User: The target is an antibiotic biosynthesis monooxygenase from Chelatococcus asaccharovorans, possibly one domain of it, and the binder is a nanobody. Residues are numbered sequentially along each chain.

Target sequence: MTGIIEIVHFRLTSGSSEEDFLEEAKKASRFLQSCQGFVRRHLSKGGDGAWIDHVEWTDMEAARAAADALMKAPSLAAFIAAIDASSAVMAHNRLMLMAE

Starting nanobody, the first parent sequence: DVQLVESGGGLVNPGGSLRLSCAASGRTSSTSAMGWFRQAPGKEREFVVAILGGWLRLDAVSLEGRFTISRDNAKNTVYLQINSLRPEDTAVYYCASNRLDSVIRLSDEGDYAYWGQGTLVTVSS

Modelled complex:
Amino acid sequence: MTGIIEIVHFRLTSGSSEEDFLEEAKKASRFLQSCQGFVRRHLSKGGDGAWIDHVEWTDMEAARAAADALMKAPSLAAFIAAIDASSAVMAHNRLMLMAE
Amino acid sequence: DVQLVESGGGLVNPGGSLRLSCAASGRTSSTSAMGWFRQAPGKEREFVVAILGGWLRLDAVSLEGRFTISRDNAKNTVYLQINSLRPEDTAVYYCASNRLDSVIRLSDEGDYAYWGQGTLVTVSS
């Protein structure tokens, strides 16, 4: 059993406000919390305006299933549309150590 | 240890449409991105369209939205719908995917670890 960290580094599209994006991101959190295998999420923004969405899943299959469901959820279309895909970088890392 | 097999290429008339398929097999849970690239005779391979994480899509701007990626997770297959075909779209079209533990930028072919053999699309002039 290997936990998976899904990391997306991105910028917002030029029409997107931070306040509106955060409201959409909250909807996405509620959706993800209902997905099988969801563990936790941290969404952060750097000083340069780039965002990092960090989601922990129990395994890669859970991450894939959640992504499929998210893409098909009409209520999350605005969240997806706010992300500038040309700026996006993604990794799925194995979780090797966690300290609290 | 992912194998990708493209299909659906062929000869089409200008203005026509074609749907290419890319069937993935092997350790498909080890990839996070699927992309399409193409290489015309005498040209460098270029980015067409990709999907990241199953939900985030990037299209090459120069193709003006004529190329659409879609996915059928039940079949582990992605599709490339090509509309309003032009003679300059004649190329070998390649499907590609990344390794799970790699960082990926969708338009950077160097970030893709697994490649299909390609399928030829010929648009008559």
């Amino acid at each position: 059993m290997t936990g998976i960290i899904e990391i997306v580094h991105f910028r917002l599209t030029s029409g997107s406000s931070e306040e509106d994006f955060l409201e959409e991101a909250k909807k996405a959190s509620r959706f993800l919390q209902s997905c099988q295998g969801f563990v936790r999420r941290h969404l952060s923004k750097g000083g340069d305006g780039a965002w990092i969405d960090h989601v922990e899943w129990t395994d890669m299959e859970a991450a894939r299933a959640a992504a499929d469901a998210l893409m098909k959820a009409p209520s999350l279309a605005a969240f997806i549309a706010a992300i500038d895909a040309s700026s996006a970088v993604m990794a799925h890392n194995r979780l090797m150590l966690m300290a609290e | 240890d992912v194998q990708l097999v493209e299909s659906g290429g062929g000869l089409v008339n200008p203005g026509g449409s074609l749907r290419l398929s890319c069937a993935a097999s092997g350790r498909t849970s080890s990839t996070s991105a699927m992309g399409w690239f193409r290489q015309a005779p005498g040209k460098e391979r270029e980015f067409v369209v990709a999907i990241l994480g199953g939900w985030l899509r990037l299209d090459a701007v120069s193709l003006e939205g004529r190329f659409t990626i879609s996915r059928d997770n039940a079949k582990n297959t992605v599709y490339l719908q090509i509309n309003s075909l032009r003679p300059e779209d004649t190329a070998v079209y390649y499907c590609a995917s990344n390794r799970l533990d790699s960082v990926i930028r969708l338009s950077d072919e160097g970030d893709y670890a697994y490649w299909g053999q390609g399928t030829l699309v010929t648009v008559s002039s």

Everything here is computed, not measured: the complexes are predicted structures, and binding is judged from those models. Evaluate the effect of L100W on the affinity of the binder for the target.

Advisor: Affinity is predicted to increase, so L100W joins the parent sequence. Position 100 is in CDR3, where L100 packs against the target's M60 and H92. W100 keeps both contacts and adds I4, while the binder's I104 now packs on M90. T28's backbone H-bond to R64 and S32's packing on H92 are lost. The likely benefit is the larger aromatic surface W offers to a mostly nonpolar patch.

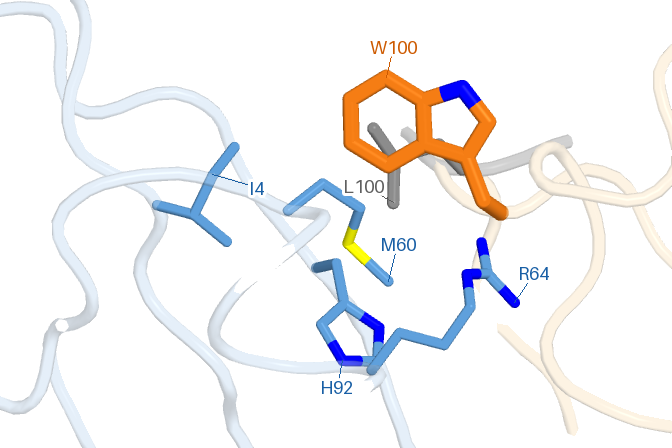
L100W in close-up, with the old side chain in gray, the new one in orange and the target's I4, M60, R64 and H92 in blue. Throughout, dashed lines are the polar contacts of just the one model drawn; the discussion ignores those that don't recur across predictions.

User: Could you give me your best estimate of whether D101I, the CDR3 neighbour of W100, strengthens, weakens or preserves binding to the target?

Advisor: It weakens binding severely, by this estimate, and the parent sequence stays as it is. Both D101 and I101 only graze the target's H92. The visible losses are nearby: I104 gives up its backbone-to-backbone H-bond with M90 and its packing there, and R105 no longer packs on V89. I51 gains packing on M71. Swapping an acidic side chain for a greasy one probably disturbs how this loop sits.

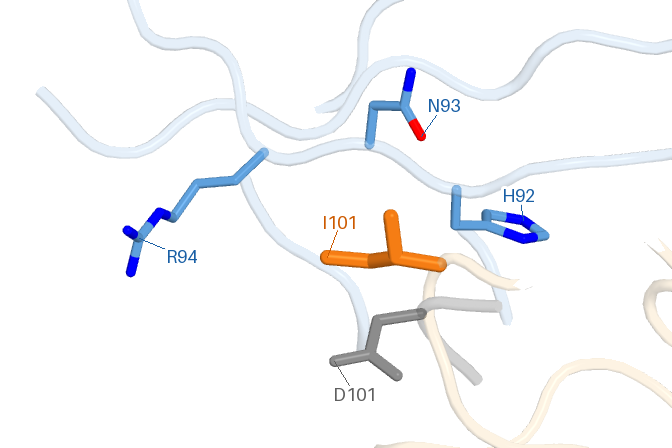
D101I in close-up, with the target's H92, N93 and R94.

User: How is the thermodynamic favourability of binding affected by L106M, further along CDR3?

Advisor: It is predicted to go up, and L106M is carried forward alongside L100W. L106 makes only glancing contact with the target's A88, whereas M106 packs against A85. A plausible reason is that M's long, flexible, nonpolar side chain finds a surface that L does not.

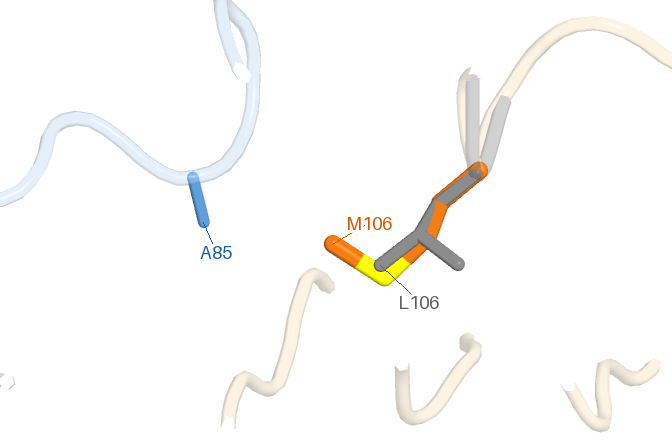
L106M in close-up, with the target's A85.

User: Is binding gained or reduced with S29G, in CDR1?

Advisor: Neither; it's predicted to be about unchanged, and the parent sequence stands. S29 makes a backbone H-bond to the target's R64 and packs on it, while G29 has no lasting contact. Elsewhere, S30 gains an H-bond to D68 and T31 packs on M60 and R64, but W55 loses its packing on A67. The new CDR1 contacts may offset what is lost.

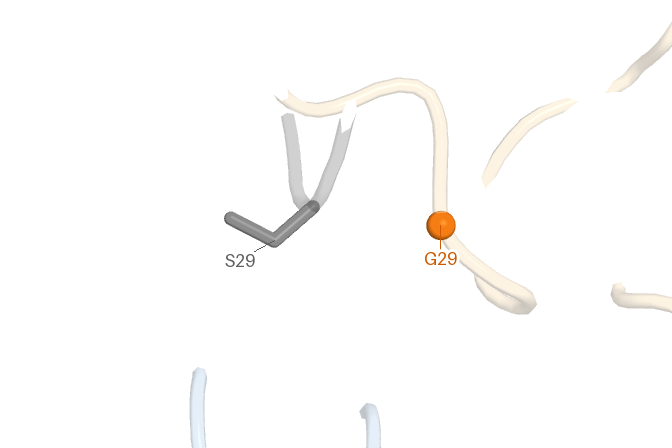
S29G in close-up, with the old binder laid onto the new pose and no target residue near enough to be drawn.

User: Give a verdict on S29T: tighter, looser, or same binding?

Advisor: About the same, by prediction, so the parent sequence is kept. T29 still packs on the target's R64 but lacks the backbone H-bond S29 makes to it. T is a small, polar relative of S, which probably explains why so little changes.

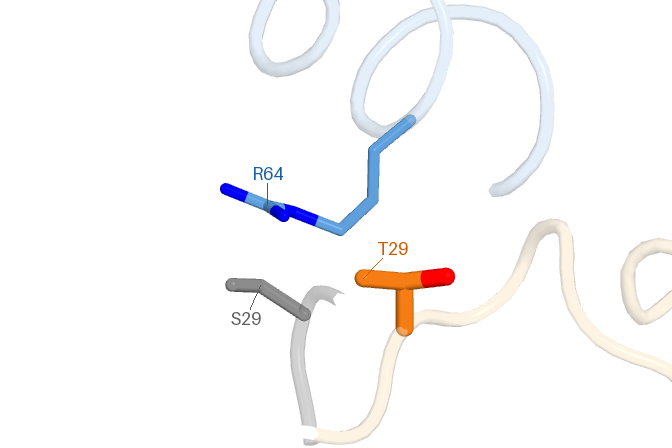
S29T in close-up, with the target's R64.

User: Is the V103T variant a weaker or stronger partner for the target?

Advisor: Apparently neither; the prediction is roughly level, and V103 stays. This CDR3 residue brushes the target's V89, M90 and A91, and T103 does the same. V and T are similar in size, and with such light contact the added hydroxyl probably has little to gain or spoil.

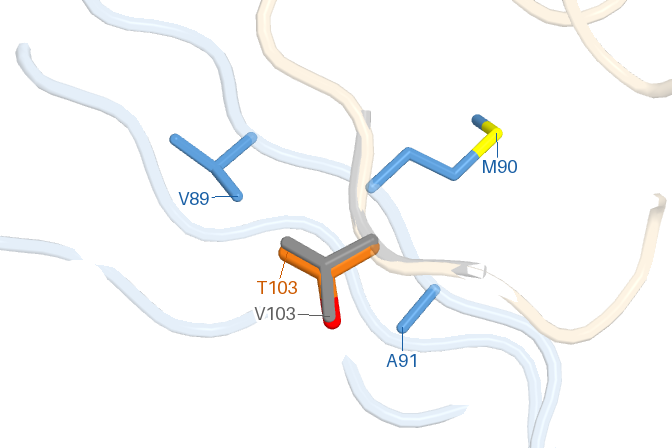
V103T in close-up, with the target's V89, M90 and A91.

User: Evaluate the effect of I104Y, the next CDR3 position, on the affinity of the binder for the target.

Advisor: Affinity is predicted to decrease, and the parent sequence is retained. Y104 preserves both of I104's contacts with the target's M90, the backbone-to-backbone H-bond and the packing. There are even gains elsewhere: T28's backbone H-bond to R64, S32's packing on H92 and W55's H-bond to E6. The contacts therefore don't explain the drop; the bulk of the aromatic ring is one possible cause.

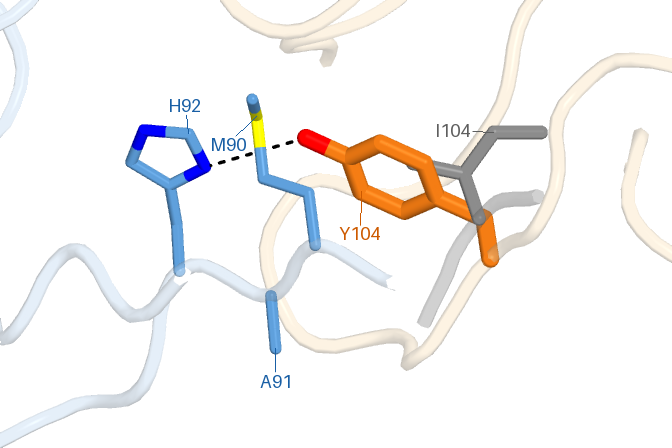
I104Y in close-up, with the target's M90, A91 and H92.

User: Could you give me your best estimate of whether L58Y, in CDR2, strengthens, weakens or preserves binding to the target?

Advisor: It weakens binding, by this estimate, so L58 remains. Both L58 and Y58 pack on the target's A85 and S86. Around them, R105 loses its side-chain H-bond to the backbone of S86, and W55 trades packing on L70 for V8. L56 also gains packing on M90. The larger, polar-tipped Y may fit less comfortably beside these neighbours.

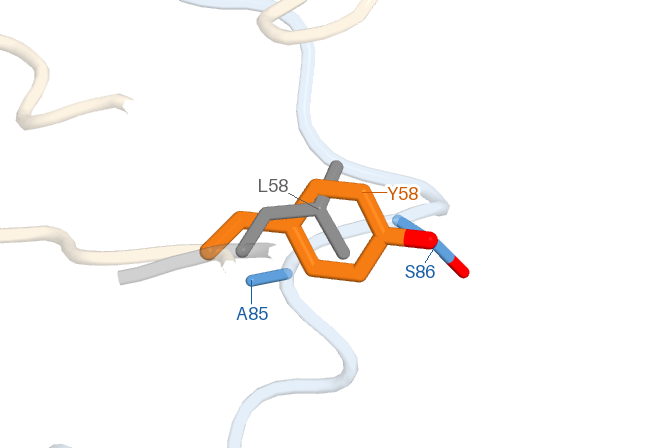
L58Y in close-up, with the target's A85 and S86.

User: How is the thermodynamic favourability of binding affected by I104F?

Advisor: It is predicted to go down, and the parent sequence is unchanged. F104 keeps the backbone-to-backbone H-bond with the target's M90 but loses I104's packing on that residue. Y104 keeps the packing and is also predicted to bind worse, so a bulky aromatic ring seems ill suited here, with or without a hydroxyl.

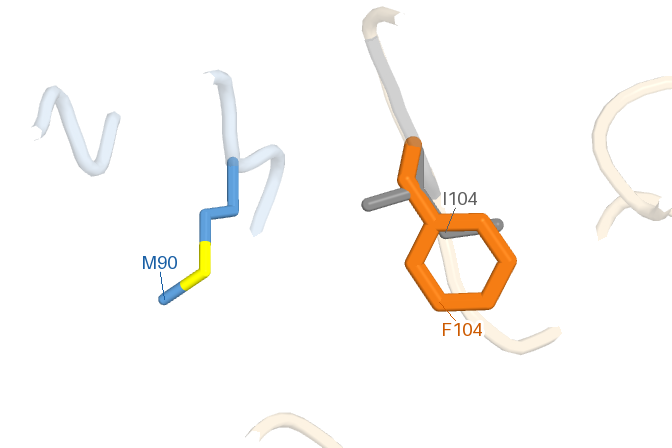
I104F in close-up, with the target's M90.

User: Is binding gained or reduced with S29K?

Advisor: Reduced, according to the prediction, and S29 is kept. K29 retains the backbone H-bond to the target's R64 and forms a salt bridge with E61, which would ordinarily look helpful. The contacts don't account for the result. One possibility is that a long, positively charged side chain is unwelcome so near the positive R64.

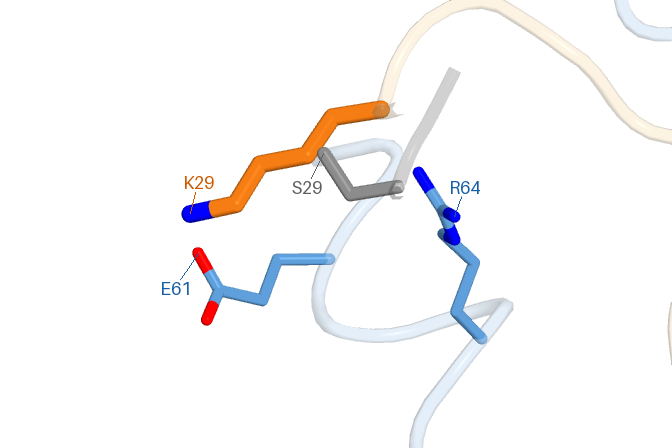
S29K in close-up, with the target's E61 and R64.

User: Give a verdict on L56G, in CDR2: tighter, looser, or same binding?

Advisor: Much looser, the models predict, and L56 stays. L56 packs on the target's I83 and A85; G56 merely grazes M71. W55 also loses packing on A67 and L70, and L58 loses A85. New contacts, including S30's H-bond to D68, T31's packing on R64 and W55's packing on V8, don't compensate. Removing a nonpolar side chain from a nonpolar patch is the likely cause.

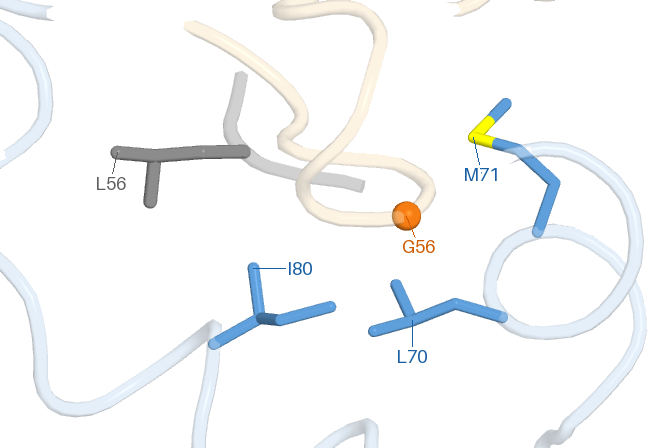
L56G in close-up, with the old binder laid onto the new pose and the target's L70, M71 and I80.

User: Is the D101L variant a weaker or stronger partner for the target?

Advisor: Weaker, it appears from the predictions, and D101 is retained. L101 packs on the target's N93, where D101 only skims H92. T28's backbone H-bond to R64 and H-bonds from S32 to H92 and W55 to E6 appear. Yet W55 loses packing on L70 and I80, and W100 loses H92. With I101 also predicted to be worse, losing the acidic group seems costly.

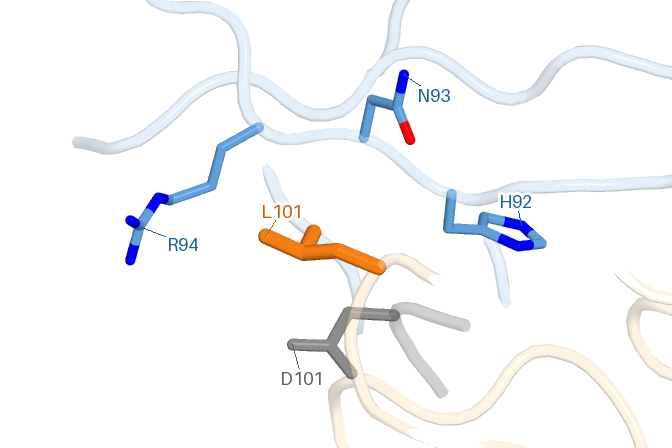
D101L in close-up, with the target's H92, N93 and R94.

User: Evaluate the effect of S29E on the affinity of the binder for the target.

Advisor: Affinity is predicted to decrease, so the parent sequence holds. E29 keeps both the backbone H-bond to the target's R64 and the packing on it, and its negative charge should in principle suit R64. The contacts give no explanation. Since K29 also falls short, the shared problem may be a long, charged side chain of either sign.

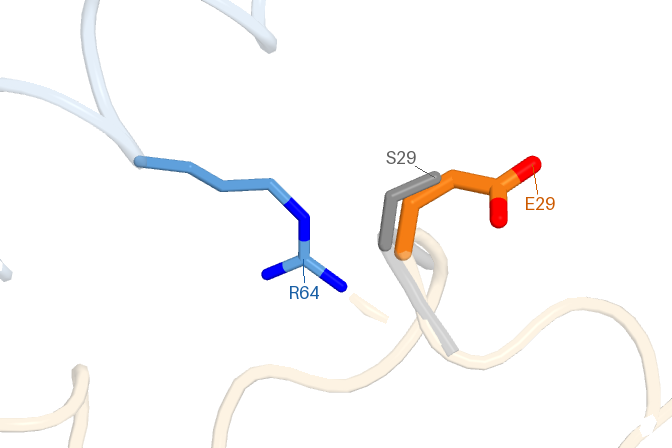
S29E in close-up, with the target's R64.

User: Could you give me your best estimate of whether L52R, in CDR2, strengthens, weakens or preserves binding to the target?

Advisor: It weakens binding drastically, by this estimate, and L52 stays. L52 packs on the target's M90. With R52, the modelling settles on no reliable placement of the binder, so its contacts can't be interpreted. Putting a positive charge where a nonpolar side chain met a nonpolar residue is the probable fault.

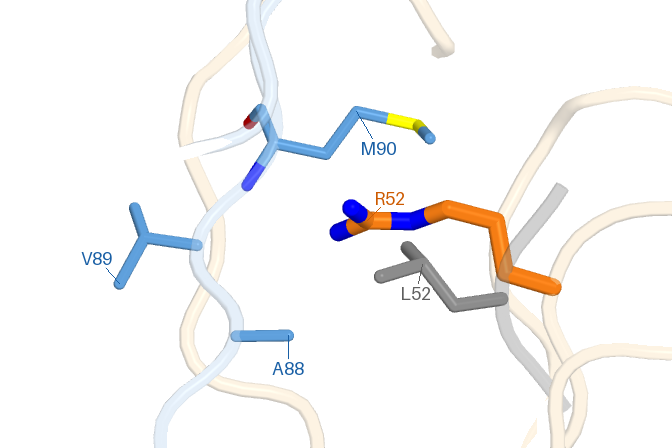
L52R in close-up, with the variant laid onto the earlier design's pose and the target's A88, V89 and M90.

User: How is the thermodynamic favourability of binding affected by R105Y, in CDR3?

Advisor: It is predicted to go down sharply, and R105 is kept. R105's side chain H-bonds to the backbone of the target's S86 and packs on V89. Y105 packs on S87 and V89 without that H-bond, and I104 loses both its backbone H-bond and its packing with M90. L52's packing on A88 and a salt bridge from R71 to D68 are gained, but seemingly don't make up for it.

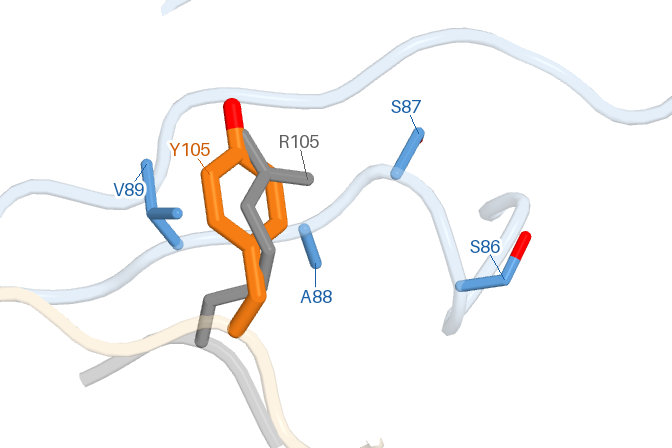
R105Y in close-up, with the target's S86, S87, A88 and V89.

User: Is binding gained or reduced with S32N, in CDR1?

Advisor: Neither; it's predicted to be about unchanged, and the parent sequence stays. S32 lightly touches the target's M90 and H92, and N32 has no steady contact. So little rests on this side chain that losing its touch probably costs little.

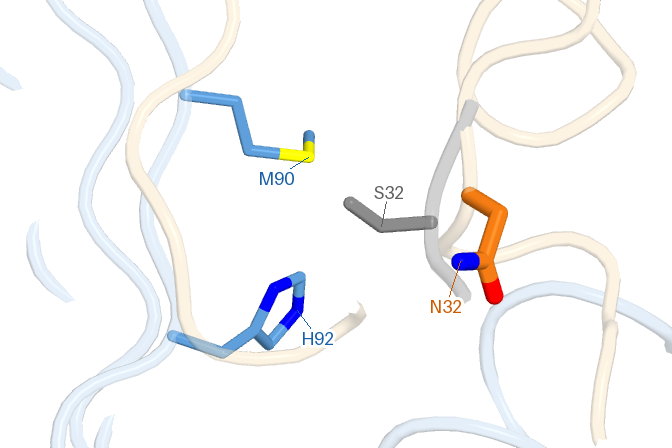
S32N in close-up, with the target's M90 and H92.

User: Give a verdict on S29A: tighter, looser, or same binding?

Advisor: About the same, by prediction, and S29 remains. A29 loses both the backbone H-bond to the target's R64 and the packing on it. As G29 and T29 also come out level, the S29 hydroxyl seems dispensable, and small side chains are tolerated.

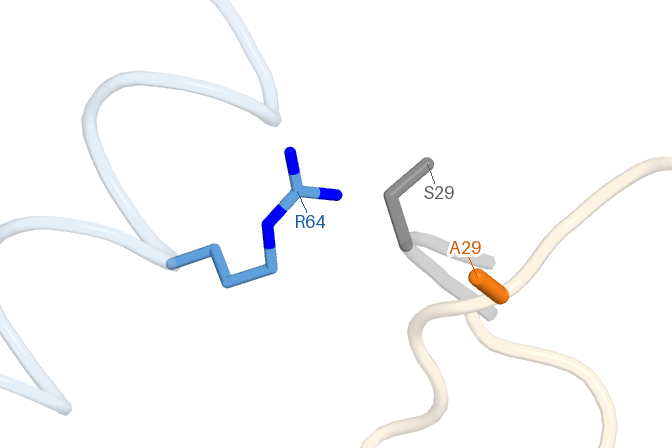
S29A in close-up, with the target's R64.

User: Is the L52V variant a weaker or stronger partner for the target?

Advisor: Stronger, it appears from the predictions, and L52V enters the parent sequence. V52 still packs on the target's M90. Nearby, W55 gains an H-bond to E6 and packing on V8 while losing L70, and L56 adds M90. V is nonpolar like L but smaller, which may let its neighbours settle better.

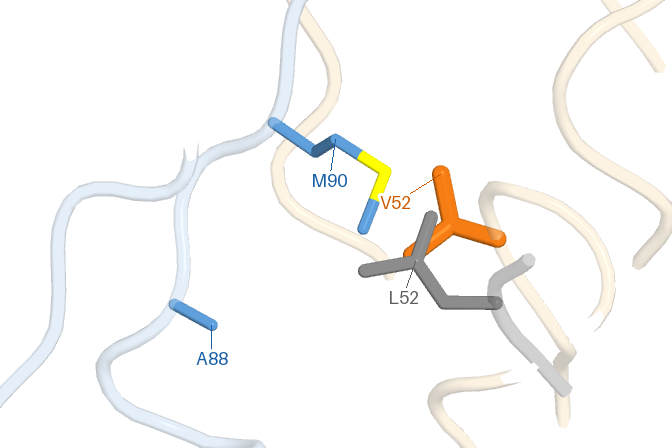
L52V in close-up, with the target's A88 and M90.

User: Which design is best overall?

Advisor: The one carrying L100W, L106M and L52V, predicted to bind far better than the starting nanobody.

Final nanobody: DVQLVESGGGLVNPGGSLRLSCAASGRTSSTSAMGWFRQAPGKEREFVVAIVGGWLRLDAVSLEGRFTISRDNAKNTVYLQINSLRPEDTAVYYCASNRWDSVIRMSDEGDYAYWGQGTLVTVSS

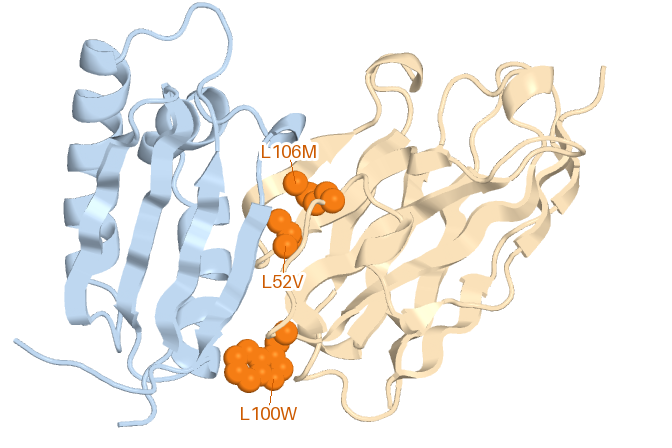
The whole final complex, with the target in pale blue, the binder in pale orange and the side chains that differ from the start as orange spheres.

User: What does this target want from a binder?

Advisor: The predictions favor a nonpolar CDR2 surface against the target's own nonpolar patch. W55 is central, reaching V8, A67, M71, I83 and M90 and H-bonding to E6, though it was never varied. Position 52 favors compact V over L, and R should be avoided. Position 56 needs a side chain such as L, not G, and L58 is preferred to Y.

In CDR3, W100 suits I4, M60, H92 and R94, and M is favored over L at 106. Keep I104, whose backbone pairs with M90; Y and F both look worse. Keep R105, which H-bonds to the backbone of S86 and S87. Keep D101 too: I and L both look worse, and in the final model it forms a salt bridge with R94.

CDR1 is more forgiving. Position 29 accepts S, G, T or A, but K and E are disfavored for reasons the contacts leave unclear. Untested T31 and N73 also contribute modelled H-bonds, to R64 and D68. Overall, the predictions favor well-fitted nonpolar side chains at the centre, with polar groups kept where they have a partner.